# Mutating a minibinder against a clostridial peroxiredoxin

The target is a thioredoxin-dependent peroxiredoxin from Clostridia: MIETGKKLPDFELLDDAGNTVTSEDLRGHKSILYFYPKDNTPGCTNEAVSFENAREELEKEGYQIIGVSKDSVDSHKRFKEKYLLNFTLLSDPELQLIKAMGVWVEKKMFGKKYFGVARTTFLIDENLKIDKVYPNVKPAGHGEEILKGIRSQQ

The starting binder is: GLSEEEALARLKKDPDFRAFLLAIKRVMKSYMNFSDEEKEAVIEAVNERWRELARQNGFPPEYITDVTADQMDDEIIPVVNDFLREMQ

Predicted complex (target, then binder):
């Protein structure tokens, strides 16, 4: 997992509308970059909705919200439409950014080893520097957790 | 005793395990709509059955681990589908 103080790795991904987004597009903006396993699952839906519930307040604090998963552009588009999400989702099916951030981890279920996304949130400053890492995120109420953390630093 | 790898190979041939996986797929169709108490009960039932099947197939006790609530929510269906594909 990439640590606080490191530079955000270079990336080039498509957003939910099919537009190219690069790491340099984040320069000059504060960003909440969160990584989740898969669209439309119960945990990932609760997490996305929690960010949407906090979105306007987070934007008042100067942060844009960006979600990342390995789902397709079309999956992200449908996920946003279904749950009325109004922040950017990036499609990373080739695991470009997910691996570069160190959040593609080995897991086990029923004796089977498999790889998956470690649910993790990064705060990125205007110079593409990782300012804070929230590892092992619990989905429920996470958007509010981030908002409280940002406000407590003021 | 068996190694974890040998026990896993045996598990993949167990028709009771296949039936368990299919039952998980069925319950997960409605799982998002369950109350917290109902979800907790499903997780316990899944883990109780998993522990039985793991012991039945010779898993060393230290390798019999529960499915977490997060795994139930977000990861169990792809894992179940991978198993079913391998067991065809």
């Amino acid at each position: 997992m990439i640590e606080t103080g490191k530079k955000l790795p270079d990336f080039e991904l498509l957003d939910d509308a099919g537009n190219t987004v690069t790491s340099e597009d984040l320069r000059g903006h504060k960003s909440i970059l969160y990584f989740y396993p898969k669209d439309n699952t119960p945990g990932c839906t609760n997490e996305a909705v929690s960010f949407e519930n906090a979105r306007e307040e987070l934007e008042k604090e100067g942060y844009q919200i960006i979600g990342v998963s390995k789902d397709s552009v079309d999956s992200h588009k449908r996920f946003k439409e279904k749950y009325l999400l109004n922040f950017t989702l990036l499609s990373d099916p080739e695991l470009q950014l997910i691996k570069a951030m160190g959040v593609w981890v080995e897991k086990k279920m029923f004796g089977k080893k498999y790889f998956g996304v470690a649910r993790t949130t990064f705060l990125i400053d205007e110079n593409l520097k990782i300012d804070k890492v929230y590892p092992n995120v619990k989905p429920a109420g996470h958007g509010e957790e981030i908002l409280k953390g940002i406000r407590s630093q003021q | 005793g068996l190694s974890e790898e040998e026990a896993l190979a045996r598990l993949k041939k167990d028709p009771d395990f296949r039936a368990f996986l299919l039952a998980i797929k069925r319950v997960m169709k409605s799982y998002m709509n369950f109350s917290d108490e109902e979800k907790e009960a499903v997780i316990e039932a899944v883990n109780e059955r998993w522990r039985e099947l793991a012991r039945q197939n010779g898993f060393p006790p230290e390798y019999i681990t529960d499915v977490t609530a997060d795994q139930m929510d977000d990861e169990i269906i792809p894992v179940v589908n991978d198993f079913l594909r391998e067991m065809q």

All structures and outcomes here are computed predictions, not laboratory measurements.

1. The first step mutates the binder by D70→N + V79→L, both in helix 4. D70 forms a salt bridge with target K138, and V79 packs against target M109 and Y114. With these mutations, the binder is predicted to bind about as tightly, so the starting design remains the running best. N70 loses the bridge, while L79 also reaches target K112. Either both changes are minor or they offset each other.

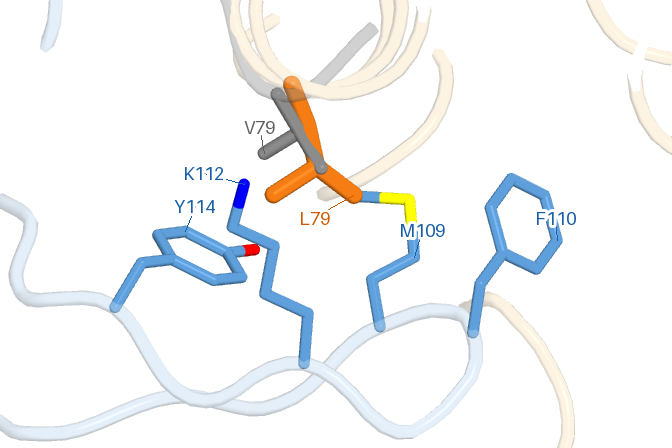
V79→L beside target M109, K112 and Y114, with the old side chain gray, the new one orange and target residues blue. In every panel, a dashed line is a polar contact in that particular model; a bond that most other predictions lack is treated as absent in the text.

2. In M32→N + W50→L, M32 of helix 2 starts against target P42 and T45, and W50 of helix 3 against target F110. Computed affinity declines relative to the running best. N32 keeps only P42, and L50 still meets F110. Smaller side chains may cover these surfaces less well, though either mutation could be responsible.

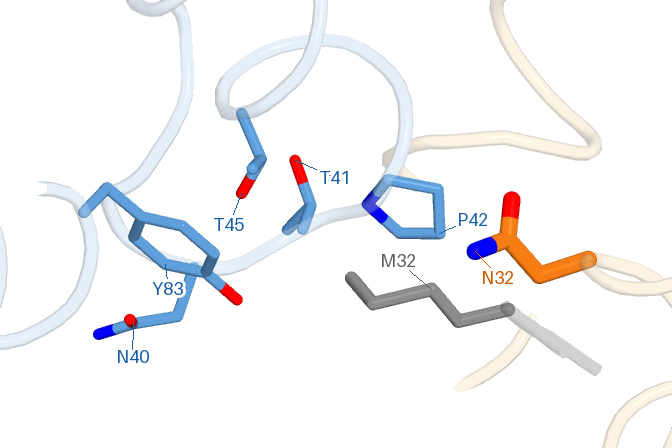
M32→N near target P42 and T45.

3. Next is L21→M + E75→V. L21, in helix 2, touches target F110. E75, in helix 4, packs on target K107 and Y114, forming a salt bridge to the lysine and a hydrogen bond to the tyrosine. The variant is expected to bind far worse. M21 retains F110, but V75 only packs against target M109 and Y114, making the lost polar bonds the likelier cause.

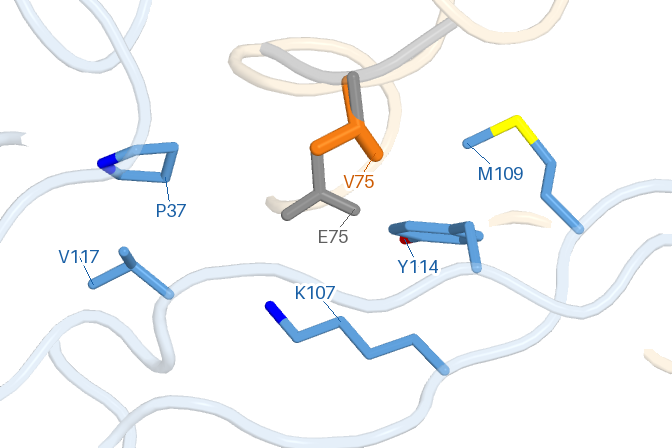
E75→V near target K107, M109 and Y114.

4. M32→E + N81→D alters the contact with target P42 and T45, along with a helix 4 residue that has no steady target partner. The binder is predicted to bind about as tightly, and neither mutation is kept. E32 touches only P42, and D81 finds no partner. Losing T45 thus seems tolerable, which points toward W50→L in step 2.

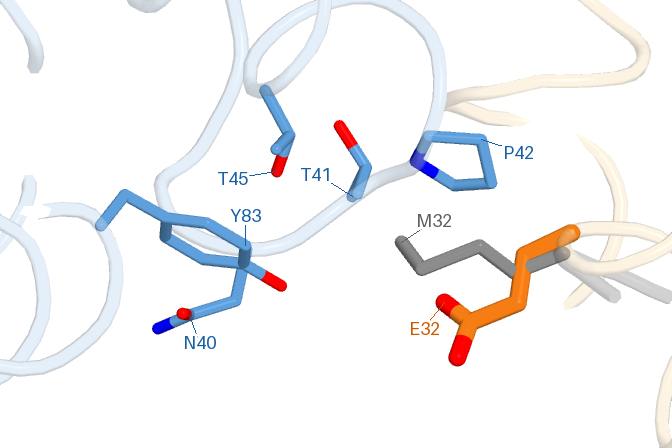
M32→E near target P42 and T45.

5. L21→G + E86→D removes a side chain touching target F110 and shortens the helix 4 acid paired with target K112. Modelled affinity is on par with the running best, which stands. G21 makes no steady contact, while D86 preserves the salt bridge. L21 seems dispensable, and either acid can reach the lysine.

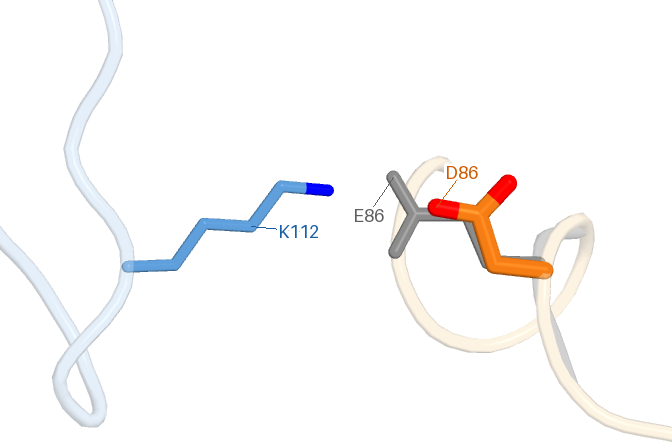
E86→D beside target K112.

6. K39→R + E44→R changes helix 3 residues that have no steady contact with the target. The variant is expected to bind better and becomes the running best. Neither arginine engages the target, so contacts do not explain the gain. An effect on the binder's own helix or overall charge is possible.

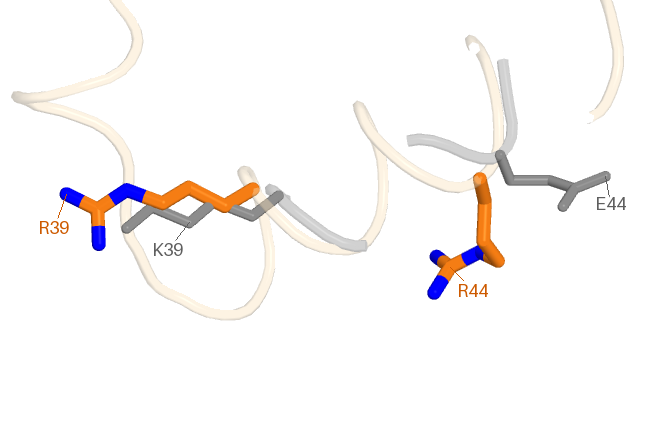
K39→R + E44→R, with no target residue close enough to be drawn.

7. L21→M + E75→W revisits the leucine on target F110 and the glutamate bonded to target K107 and Y114. The binder is predicted to bind far less tightly. M21 holds F110, and W75 packs against target P37, Y114 and G116, while binder D74 loses its hydrogen bond to the target G43 backbone. Bulk seems a poor substitute for the glutamate's polar bonds, although L21→M again accompanies the loss.

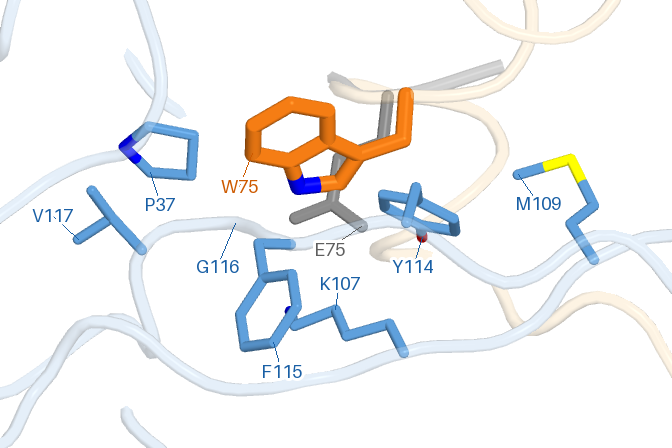
E75→W among target P37, K107, Y114 and G116.

8. In F20→W + F83→L, both phenylalanines start against target F110, and F83, in helix 4, also touches target K112. Computed affinity roughly matches the running best, and the pair is set aside. W20 and L83 keep the same partners, suggesting that these positions accept hydrophobic side chains of different sizes.

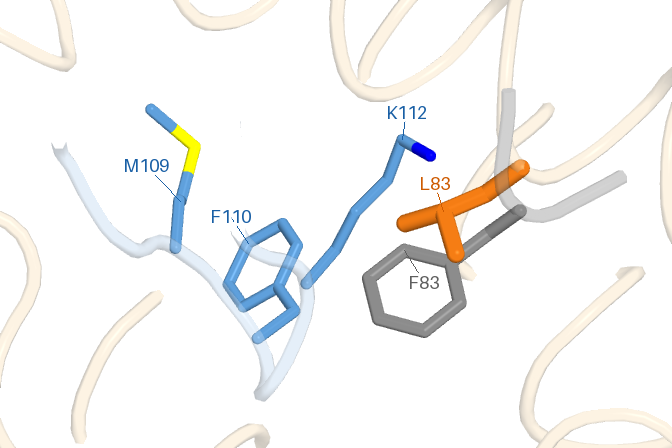
F83→L beside target F110 and K112.

9. E4→S + F59→Q replaces a helix 1 glutamate that pairs with target K108 and a loop phenylalanine resting on target G111. The variant is expected to bind far worse. The prediction yields no reliable bound arrangement, so new contacts cannot be read. The salt bridge, the aromatic packing or both may help seat the binder.

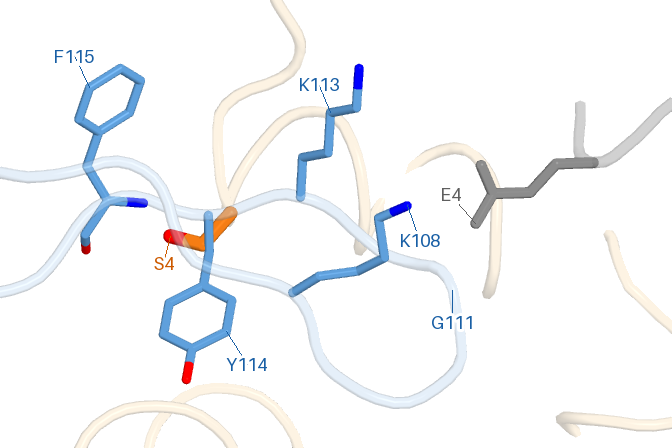
E4→S near target K108, with the variant laid onto the earlier design's pose.

10. L21→V + W50→I shrinks two residues that contact target F110. With these mutations, the binder is predicted to bind less tightly. I50 still touches F110, but V21 and binder F17 do not, and binder F59 leaves target G111. Since glycine is tolerated at position 21, the likelier cause is losing the broad tryptophan ring, as in step 2.

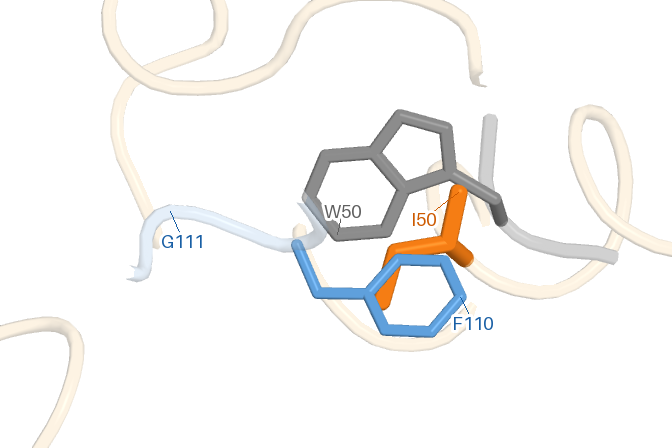
W50→I beside target F110 and G111.

11. The next pair is F17→S + D74→H. F17, in helix 2, touches target F110. D74, in helix 4, packs near target P37, hydrogen-bonds to target T41 and the G43 and C44 backbone, and pairs with target R119. Modelled affinity is about level, leaving the running best unchanged. S17 loses contact, and H74 merely packs against target P37, K38 and T41. Binder D70 takes over the R119 salt bridge, which may compensate.

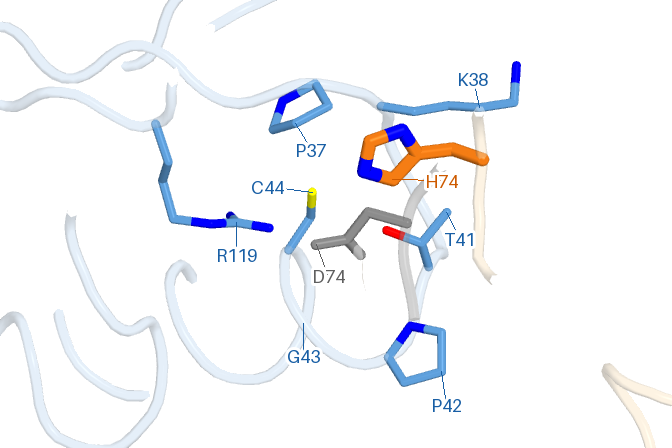
D74→H near target P37, K38, T41 and R119.

12. D73→Y + V79→A changes helix 4 where D73 touches target P42 and V79 touches target M109 and Y114. The variant is expected to bind far worse. Y73 lies against target G43, A79 loses Y114, and binder V67 loses M109. Thinner packing around the methionine is a plausible cause, but the bulky tyrosine may contribute.

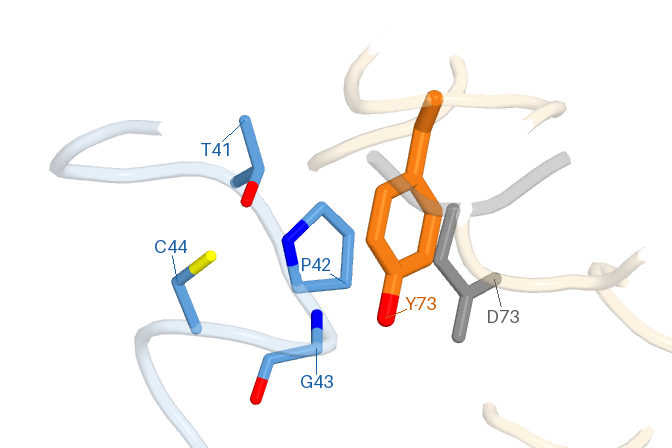
D73→Y beside target P42 and G43.

13. V79→D + F83→Q puts polar residues in place of the valine on target M109 and Y114 and the phenylalanine on target F110 and K112. The binder is predicted to bind less tightly. D79 keeps only M109, and Q83 only K112. Because leucine is tolerated at each position, this face of helix 4 seems to need nonpolar bulk.

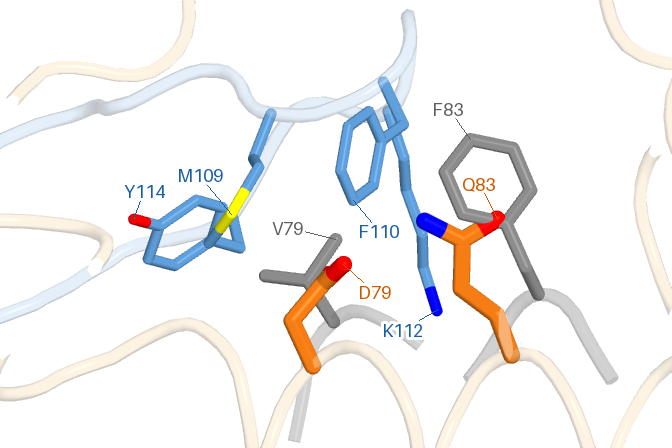
V79→D + F83→Q near target M109, F110, K112 and Y114.

14. In M32→R + P78→D, the methionine touches just target P42 in the running best, and the helix 4 proline has no steady partner. Computed affinity improves, and this variant becomes the running best. R32 keeps P42 and hydrogen-bonds to target Y83 and the target N40 backbone, while D78 forms a salt bridge with target K38. Either set of new bonds could explain the gain, and removing proline may also steady the helix.

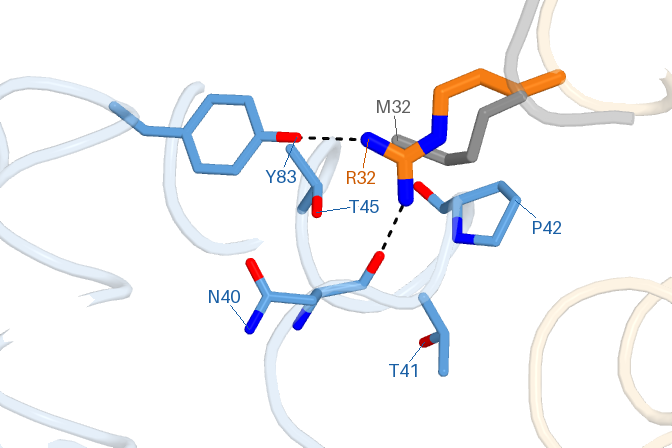
M32→R near target N40, P42 and Y83.

15. I43→R + I76→V replaces a helix 3 residue with no steady target contact and a helix 4 residue against target M109 and F110. The variant is expected to bind better and is carried forward. R43 has no partner, V76 keeps the same ones, and the bridge from binder D70 to target K138 disappears. The contacts offer no clear reason for the improvement.

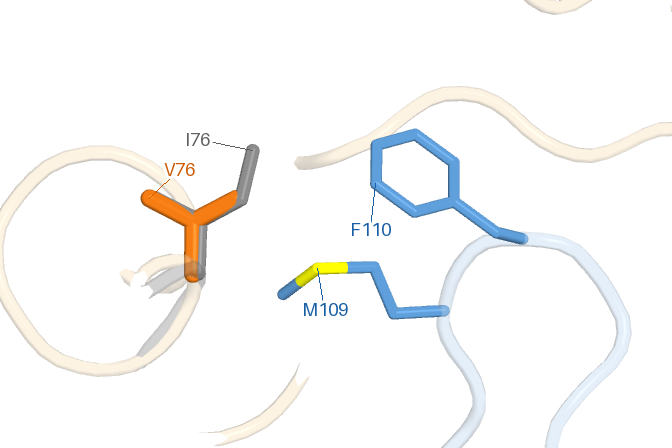
I76→V beside target M109 and F110.

16. R32→H + E75→Y exchanges the arginine bonded to target N40 and Y83 and the glutamate bonded to target K107 and Y114. The binder is predicted to bind less tightly, so neither mutation is kept. H32 retains only target P42. Y75 packs more widely and hydrogen-bonds to the target V117 backbone, but cannot form a salt bridge. The new contacts apparently fail to repay the lost bonds.

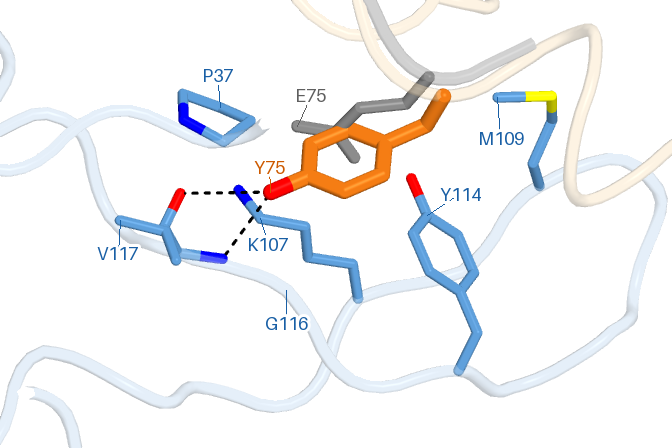
E75→Y near target K107, Y114 and V117.

The best design overall comes from step 15. It carries M32→R + K39→R + I43→R + E44→R + I76→V + P78→D and is predicted to bind far better than the start, with a confidently modelled interface.

Its sequence is: GLSEEEALARLKKDPDFRAFLLAIKRVMKSYRNFSDEEREAVRRAVNERWRELARQNGFPPEYITDVTADQMDDEVIDVVNDFLREMQ

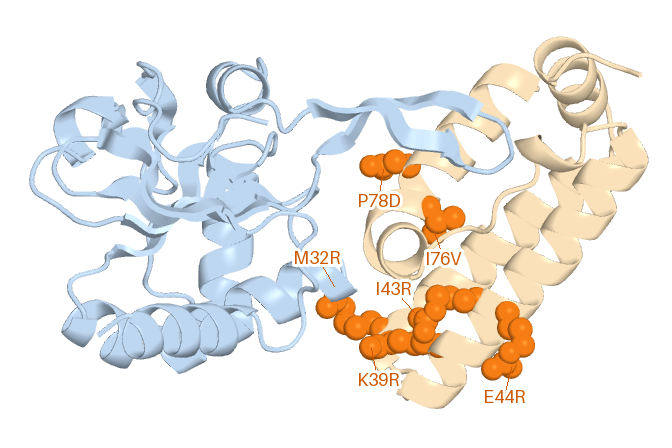
The final complex, with the target pale blue, the binder pale orange and side chains that differ from the start as orange spheres.

The predictions favor a hydrophobic pocket around target M109 and F110, with tryptophan at binder position 50 and sizeable nonpolar residues at 79 and 83. Binder positions 17, 20 and 21 seem more forgiving. Around this core, the predictions favor acids facing target lysines: E75 with K107 above all, and probably D78 with K38, while either acid serves at 86 opposite K112. Arginine at binder position 32 suits target N40 and Y83. Arginines at 39, 43 and 44 accompany predicted gains without steady contacts, and binder D74 appears replaceable despite its bonds.

Since every mutation comes in a pair, individual roles remain inferences. The predictions argue against uncharged replacements for binder E75, smaller aliphatic residues at 50, small or charged residues at 79, and removing binder E4 and F59 together.